Q: The target is a DUF1064 domain-containing protein from Lidleunavirus, possibly just one domain of it: MWNYGKKTEYNNCKFDSLKELTFYQRFCEEYDNPESKFVVKVHPSYDIIDKFEIAPGLIFRSAKFTPDIVITDYQGNLLHVYDVKNSFTAYGVDAAAKLRFKLFTKRYGIPVECVVVKKNSFKVKVFGTTKKTEIHEFTNFKYDWKEAL

The starting design is a 71-residue minibinder: MKLTPAERAALERQLEKSAARFARLHPGLTREESVALLGVKAKRYFVQRGSPFPDVSLEQIVAILRRIFGV

A model of the two together, with the target as the first chain:
């Protein structure tokens, strides 16, 4: 029985939506183990604006971005940064989200790959590029993120 | 640090999968050798992985692996 309004727990991780959990289970979980050459991170947090002071003692807090799934190698190099969405429309990806994606990408040198999950594949779209954005479709994350641009 | 029951269950599930794969890849190792080598590899993974096992110790990993491998 599904618990509407509650986060879904799986492998002692809390997933914010069924779509997030589905993406993890179908495409990531196989590699989330010590024998994989990949490191699978769930909800890692990244600073996108450091805290800063505008007058003596007046400090603004940092801004953070928490993608849904991040894939790295064992050296910590980012291979994929995934954010799972219900759709690529403005309902699914709002302006605030796109701004956070841009700030993340500027700081870390890798795009946020927005994901819409399908039965046997997932679609990827990257927002905010100067070239036309295309939707790409993959069955695994072993591709280079540049292929999703 | 003491693992919660949920953390322990999740850790055991991941280590069981890893142990099965490790045994297939290294049929020539003794059970003790397998525990030692996979233990270090798993510790490295969990440090890099972070959540849900941010501070799991090598000793906790090895204890579980000894049970899995039957040593």
């Amino acid at each position: 029985m599904w618990n509407y309004g509650k986060k879904t727990e799986y492998n002692n991780c809390k997933f914010d939506s069924l779509k997030e959990l589905t993406f993890y289970q179908r495409f990531c979980e196989e590699y989330d183990n010590p024998e994989s050459k990949f490191v699978v991170k769930v909800h890692p947090s990244y600073d996108i604006i450091d805290k800063f002071e505008i007058a003596p003692g007046l400090i603004f807090r940092s801004a953070k971005f928490t993608p849904d799934i991040v894939i790295t190698d064992y050296q910590g190099n980012l291979l994929h940064v995934y954010d799972v969405k219900n759709s690529f429309t403005a309902y699914g990806v709002d302006a605030a989200a796109k701004l956070r994606f841009k700030l993340f990408t500027k700081r870390y040198g890798i795009p946020v790959e927005c994901v819409v999950v399908k039965k046997n594949s997932f679609k990827v779209k990257v927002f905010g590029t100067t070239k036309k954005t295309e939707i790409h479709e993959f069955t695994n994350f072993k591709y280079d993120w540049k292929e999703a641009l | 640090m003491k693992l919660t029951p949920a953390e322990r269950a999740a850790l055991e599930r991941q280590l069981e999968k890893s142990a099965a794969r490790f045994a297939r890849l290294h049929p020539g190792l003794t059970r003790e050798e397998s525990v030692a080598l996979l233990g270090v590899k798993a510790k490295r993974y969990f440090v890099q992985r972070g959540s849900p096992f941010p501070d799991v110790s090598l000793e906790q990993i090895v204890a579980i692996l000894r049970r899995i491998f039957g040593v």

Where do they meet?

A: The binder's first two helices lie against the target's loop from Asp32 to Glu35, which is acidic at both ends. The second also reaches target Tyr74 and a strand around Val39. Every structure and binding outcome here is a prediction, not a measurement.

Q: Each variant builds on the best design so far, the template. What about alanine 10 to serine with glutamine 48 to histidine?

A: In the first helix, Ala10 touches target Asn11. In the second, Gln48 meets target Val39 and Tyr74, with backbone-mediated hydrogen bonds to the target's Lys41 and Tyr74. The pair is expected to help and becomes the template. His48 keeps those contacts, Ser10 hydrogen-bonds to target Asn12, and binder Lys17 and His26 gain hydrogen bonds to target Asn11 and Glu35, respectively. These additions may explain the gain, though neither substitution can be credited alone.

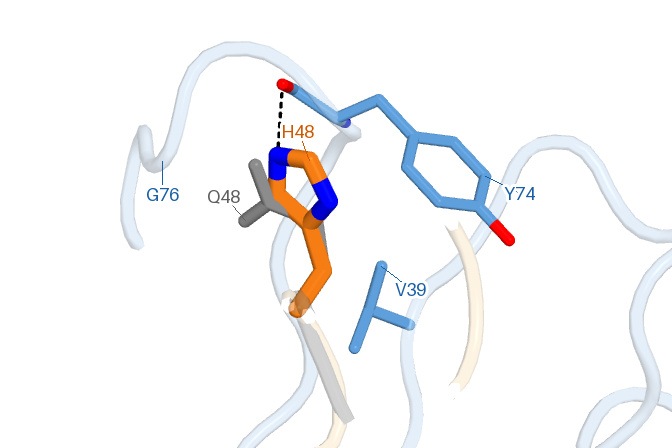
Glutamine 48 to histidine, with the old side chain gray, the new one orange, and target Val39, Tyr74 and Gly76 blue. The close-ups each come from a single predicted structure, whose polar contacts are dashed; the discussion ignores those that don't recur across predictions.

Q: And glutamine 14 to glutamate with leucine 25 to phenylalanine?

A: Both are in the first helix, where Gln14 hydrogen-bonds to target Asn12 and Leu25 rests against target Glu35. This variant is predicted to bind far more weakly, with no reliable placement on the target. Added negative charge or a crowding ring could be responsible.

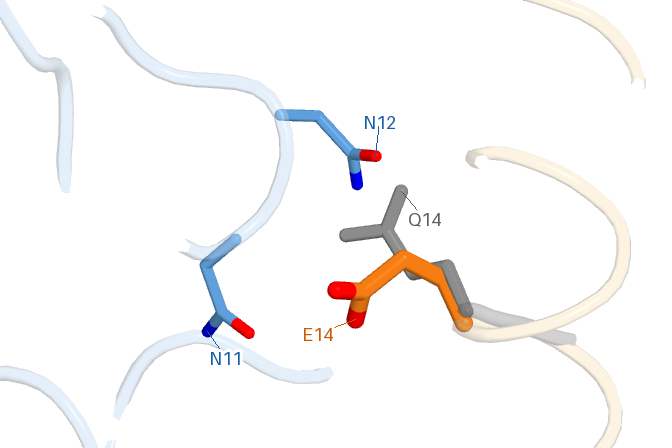
Glutamine 14 to glutamate, overlaid on the template's pose near target Asn11 and Asn12.

Q: What happens with arginine 21 to alanine and lysine 41 to arginine?

A: Arg21, in the first helix, touches target Asn33 and Glu35, while Lys41, in the second, forms a salt bridge with that glutamate. The substitutions are expected to hurt badly. Arg41 keeps the bridge, but Ala21 makes no lasting contact and the binder shifts. Losing a long, positive side chain beside the acidic loop plausibly contributes.

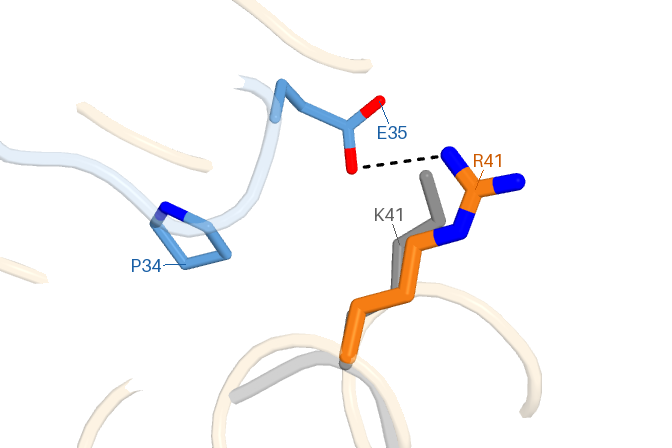
Lysine 41 to arginine, beside target Pro34 and Glu35.

Q: How about lysine 41 to glutamate with arginine 44 to glutamine?

A: Binder Lys41 pairs with target Glu35, and Arg44, a turn further along, leans on target Tyr74. Much weaker binding is predicted, and no dependable pose emerges. Glutamate probably turns attraction to Glu35 into repulsion, although losing Arg44 may also matter.

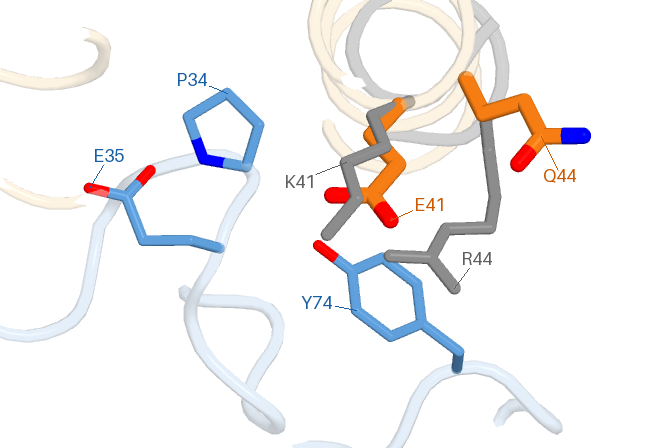
Lysine 41 to glutamate and arginine 44 to glutamine, with target Pro34, Glu35 and Tyr74.

Q: And alanine 42 to tyrosine with tyrosine 45 to glutamate?

A: In the second helix, Ala42 just grazes target Pro34. Tyr45 lies across target Asp32, Asn33 and Pro34, hydrogen-bonding to the aspartate. This pair is expected to hurt greatly, leaving the binder's position uncertain. Glu45 may repel Asp32, and Tyr42 may not fit where alanine does.

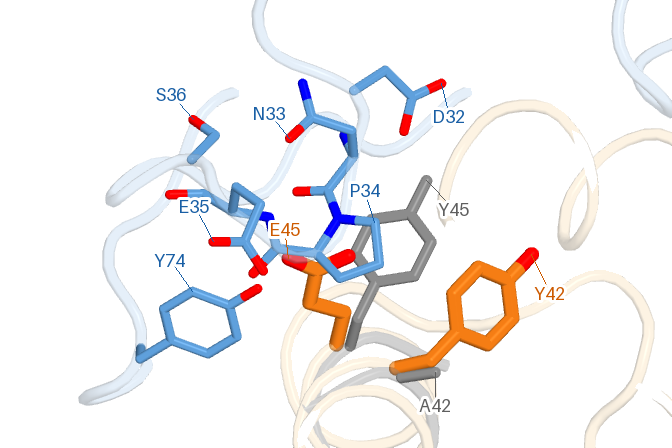
Tyrosine 45 to glutamate and alanine 42 to tyrosine, overlaid on the template's pose by target Asp32 through Ser36 and Tyr74.

Q: What of phenylalanine 22 to leucine with leucine 25 to alanine?

A: Both first-helix residues sit against target Glu35. The variant is predicted to bind much more weakly and cannot be placed with confidence. The smaller side chains perhaps leave too little surface to cradle the glutamate's carbon stem.

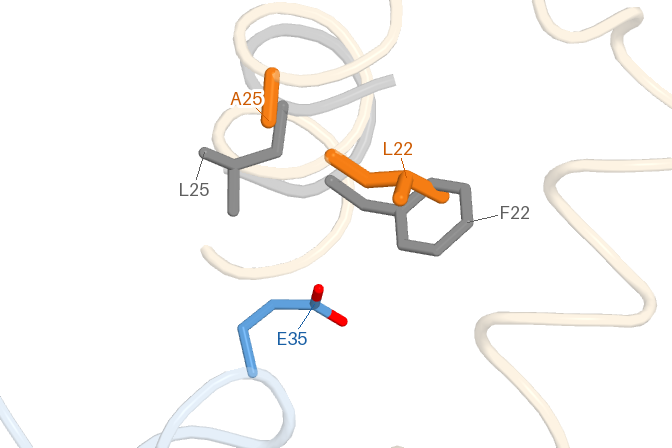
Phenylalanine 22 to leucine and leucine 25 to alanine, superimposed on the template's pose beside target Glu35.

Q: How does arginine 21 to histidine fare with histidine 48 to valine?

A: Arg21 touches target Asn33 and Glu35, while His48 engages the target's Val39, Lys41 and Tyr74. Weaker binding is predicted. His21 reaches only Glu35, and Val48 retains its neighbours but lacks the hydrogen bond to Tyr74's backbone, as its side chain has no polar group. Either loss could account for the decline.

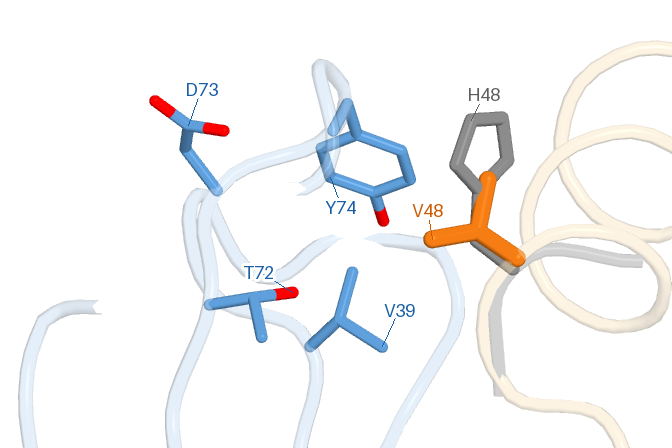
Histidine 48 to valine, among target Val39, Thr72, Asp73 and Tyr74.

Q: And tyrosine 45 to histidine with glutamine 60 to leucine?

A: Tyr45 covers target Asp32 through Pro34 and hydrogen-bonds to Asp32. Gln60, in the third helix, has no consistent target contact. The variant is predicted to bind more tightly and becomes the template. His45 covers the same stretch without the hydrogen bond, and Leu60 stays off the interface. Binder Arg49 settles against Asp32, while Lys17 loses its bond to target Asn11. The smaller ring may fit better, or leucine may steady its helix; the contacts do not decide.

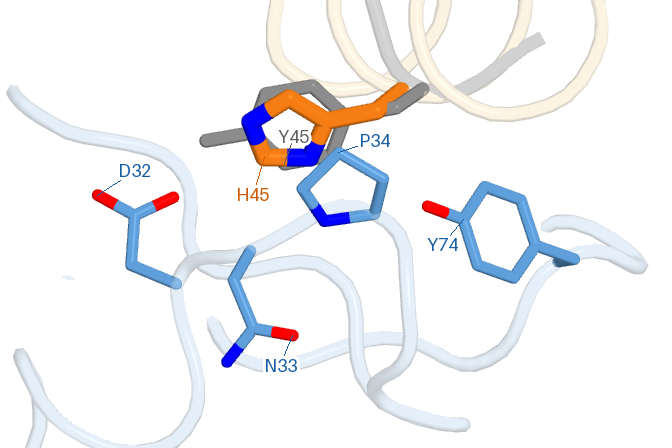
Tyrosine 45 to histidine, with target Asp32, Asn33, Pro34 and Tyr74.

Q: What about lysine 41 to arginine with alanine 42 to isoleucine?

A: Binder Lys41 bridges to target Glu35, and Ala42 brushes target Pro34. Together the substitutions are expected to hurt severely. The binder shifts, Ile42 meets Pro34, and Arg41 trades the bridge for hydrogen bonds to the target backbone at Pro34 and Ser36. Binder Arg21 now bridges to Glu35, but His26 loses its bond there. The branched isoleucine may displace the helix, in a way the new contacts cannot offset.

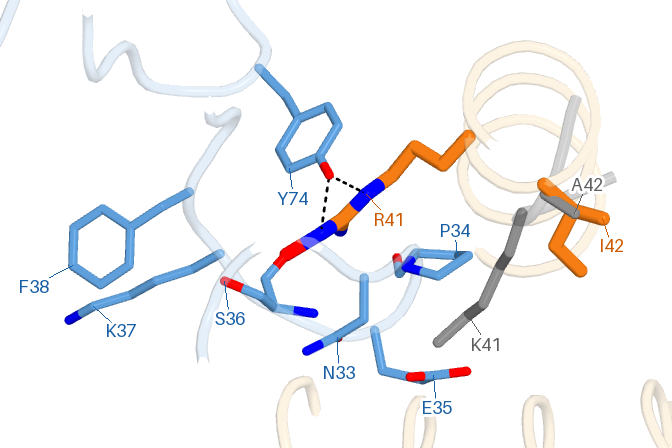
Lysine 41 to arginine and alanine 42 to isoleucine, near target Asn33 through Phe38 and Tyr74.

Q: And leucine 38 to isoleucine with serine 51 to alanine?

A: Leu38, in the second helix, rests on target Pro34. Ser51, in the following loop, only skims target Val42. Binding is predicted to be far weaker. Neither new residue holds a contact, and despite new hydrogen bonds elsewhere, target Glu35 loses its bonds to binder His26 and Lys41. Isoleucine branches closer to the backbone than leucine, which may spoil the fit around the target loop.

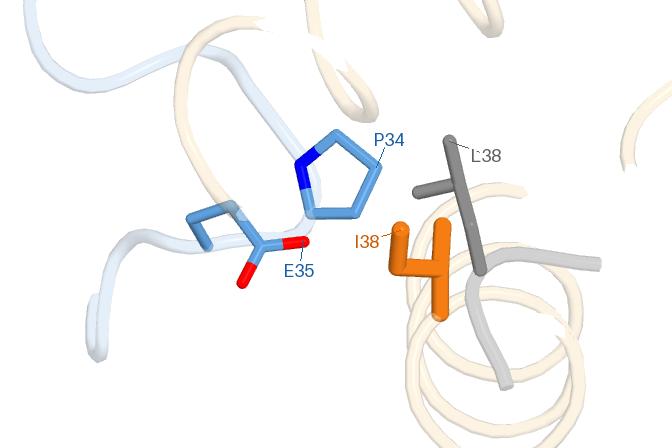
Leucine 38 to isoleucine, beside target Pro34 and Glu35.

Q: What comes of alanine 42 to serine with histidine 45 to leucine?

A: Ala42 lies at the edge of target Pro34, and His45 spans target Asp32 through Pro34. This is expected to hurt a great deal, and no trustworthy pose results. Leucine may be a poor replacement for a flat, polar ring on this largely polar loop.

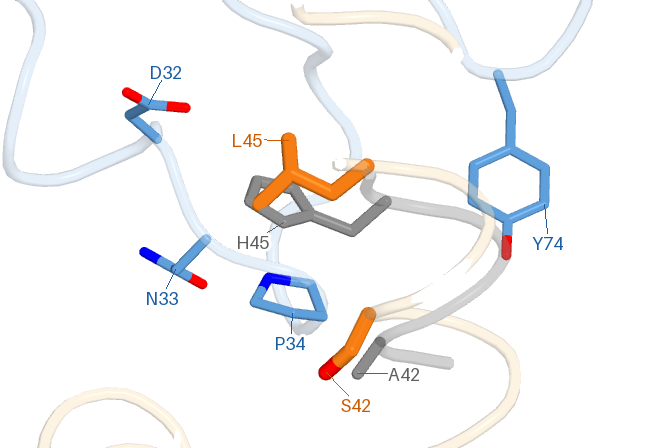
Histidine 45 to leucine and alanine 42 to serine, with target Asp32, Asn33, Pro34 and Tyr74.

Q: How about phenylalanine 22 to leucine with arginine 49 to lysine?

A: Phe22 touches target Glu35, and Arg49, in the second helix, forms a salt bridge with target Asp32. The variant is predicted to bind far more weakly, in a different pose. Leu22 still meets Glu35, but Lys49 finds no steady partner. Charge alone may not replace arginine's reach and broad tip, though Leu22 could share the blame.

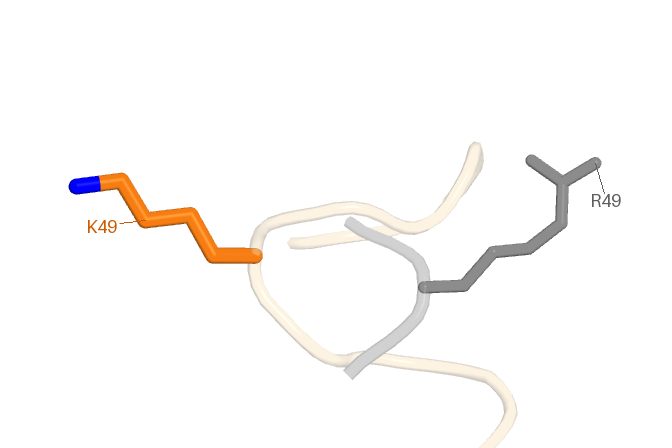
Arginine 49 to lysine, with the old binder overlaid on the new pose and no target residue near enough to draw.

Q: And arginine 21 to glutamate with alanine 42 to isoleucine?

A: Arg21 lies along target Asn33 and Glu35, while Ala42 hardly reaches target Pro34. Much weaker binding is expected. In a shifted pose, Glu21 touches Glu35, Ile42 touches target Trp2 and Pro34, and binder His26 loses its bond to Glu35. Adjacent negative charges and extra bulk at position 42 are both plausible causes.

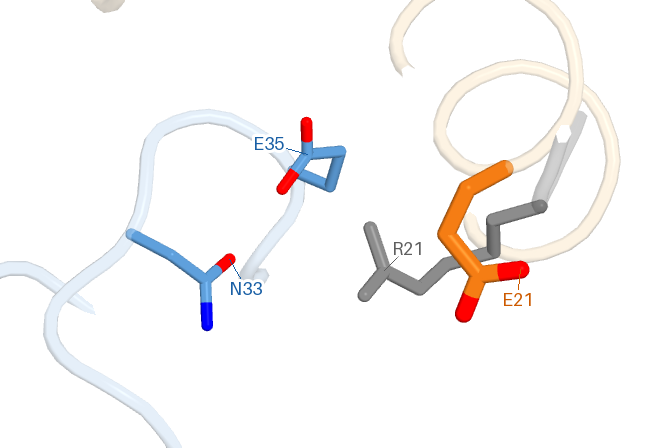
Arginine 21 to glutamate, near target Asn33 and Glu35.

Q: What about histidine 45 to tyrosine with histidine 48 to glutamine, restoring both starting residues?

A: His45 covers the acidic loop, and His48 meets the target's Val39, Lys41 and Tyr74. The reversal is expected to hurt. Gln48 keeps those contacts and Tyr45 regains hydrogen bonding to target Asp32, but binder Leu38 leaves target Pro34 and binder Arg49 sits less snugly on Asp32. This suggests that at least one histidine matters, perhaps by allowing a closer fit.

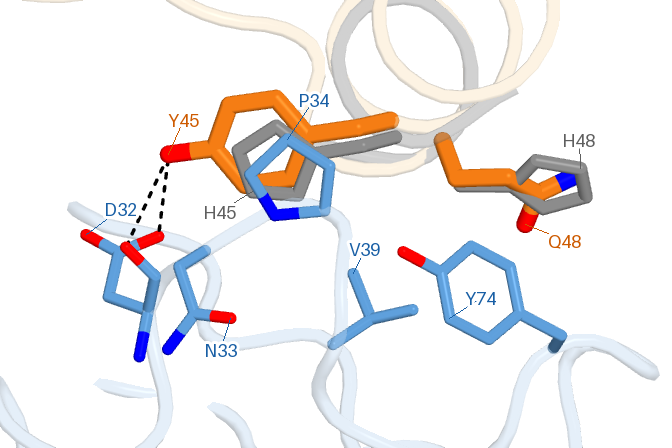
Histidine 45 to tyrosine and histidine 48 to glutamine, with target Asp32 through Pro34, Val39 and Tyr74.

Q: And alanine 42 to serine with arginine 44 to lysine?

A: Ala42 lightly contacts target Pro34, and Arg44 leans on target Tyr74. Predicted binding is about the same, so the template stays. Both new residues keep the old contacts, probably because serine is still small and lysine still long and positive. That points to Leu45 as the likelier problem in the earlier Ser42 variant.

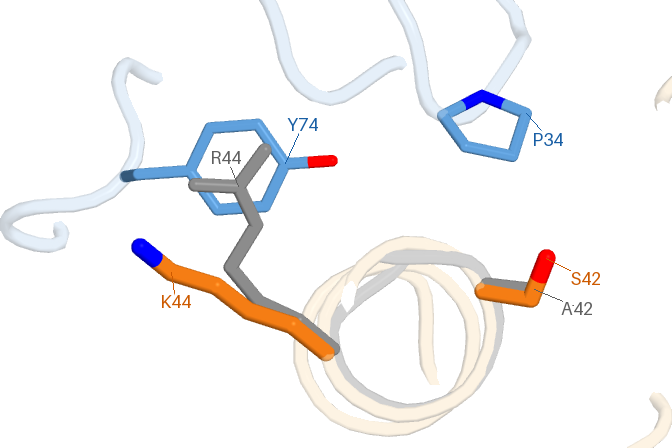
Arginine 44 to lysine and alanine 42 to serine, beside target Pro34 and Tyr74.

Q: What happens with arginine 21 to lysine and arginine 49 to glutamate?

A: Arg21 contacts target Asn33 and Glu35, and Arg49 pairs with target Asp32. The prediction is for far weaker binding, without a credible pose. Reversing the charge opposite Asp32 is the likeliest reason, although the effect of Lys21 is not isolated.

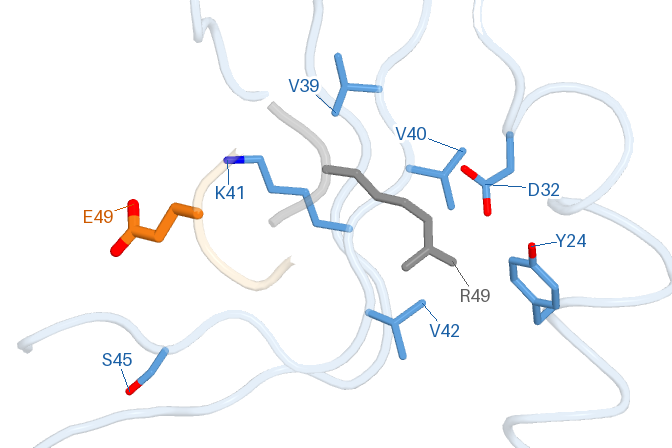
Arginine 49 to glutamate, overlaid on the template's pose near target residues including Tyr24, Asp32 and Val40.

Q: And phenylalanine 22 to tyrosine with alanine 42 to aspartate?

A: Phe22 sits against target Glu35, and Ala42 grazes target Pro34. These substitutions are expected to hurt considerably. Both contacts persist, though binder Leu38 loses touch with Pro34. The contacts explain little here, but Asp42 may bring unfavorable charge near the acidic loop.

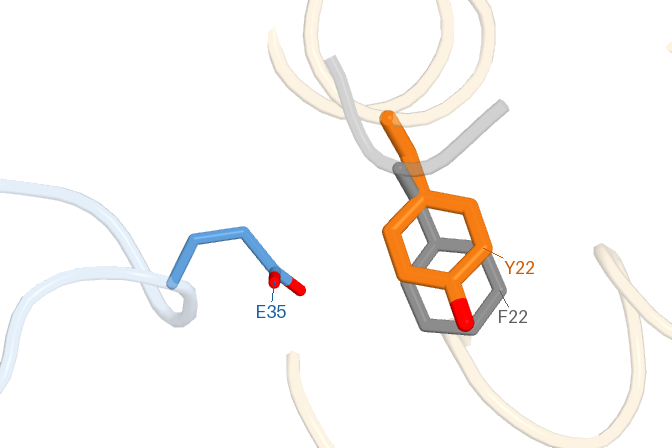
Phenylalanine 22 to tyrosine, beside target Glu35.

Q: Which design comes out best overall?

A: It carries alanine 10 to serine, tyrosine 45 to histidine, glutamine 48 to histidine and glutamine 60 to leucine. It is predicted to bind far more tightly than the start, with a confidently modelled interface.

Its sequence is: MKLTPAERASLERQLEKSAARFARLHPGLTREESVALLGVKAKRHFVHRGSPFPDVSLELIVAILRRIFGV

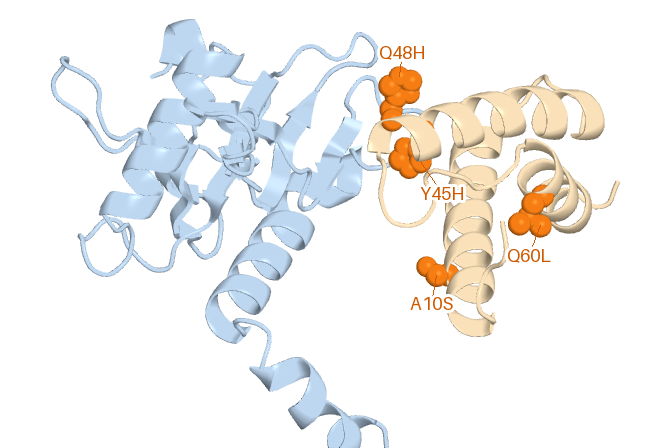
The final complex, with the target pale blue, the binder pale orange, and side chains that differ from the start as orange spheres.

Q: What does this target want from a binder?

A: The predictions favor positive charge and a close fit around the acidic loop, with binder Lys41 and Arg21 at target Glu35 and binder Arg49 at target Asp32. They also favor the binder's bulky, nonpolar Phe22 and Leu25 against Glu35, its His26 hydrogen-bonding there, and its Leu38 on target Pro34. Histidines at binder positions 45 and 48 are the best combination tried, one covering the loop and the other meeting target Val39 and Tyr74. Binder position 42 appears to need something small and uncharged, while 44 accepts arginine or lysine.

The predictions disfavor acidic residues facing the loop, bulk at 42 and trimmed side chains around Glu35. Even conservative swaps at 38, 41 and 49 appear only in variants expected to bind much more weakly. Because the substitutions come in pairs, each preference at a single position remains an inference.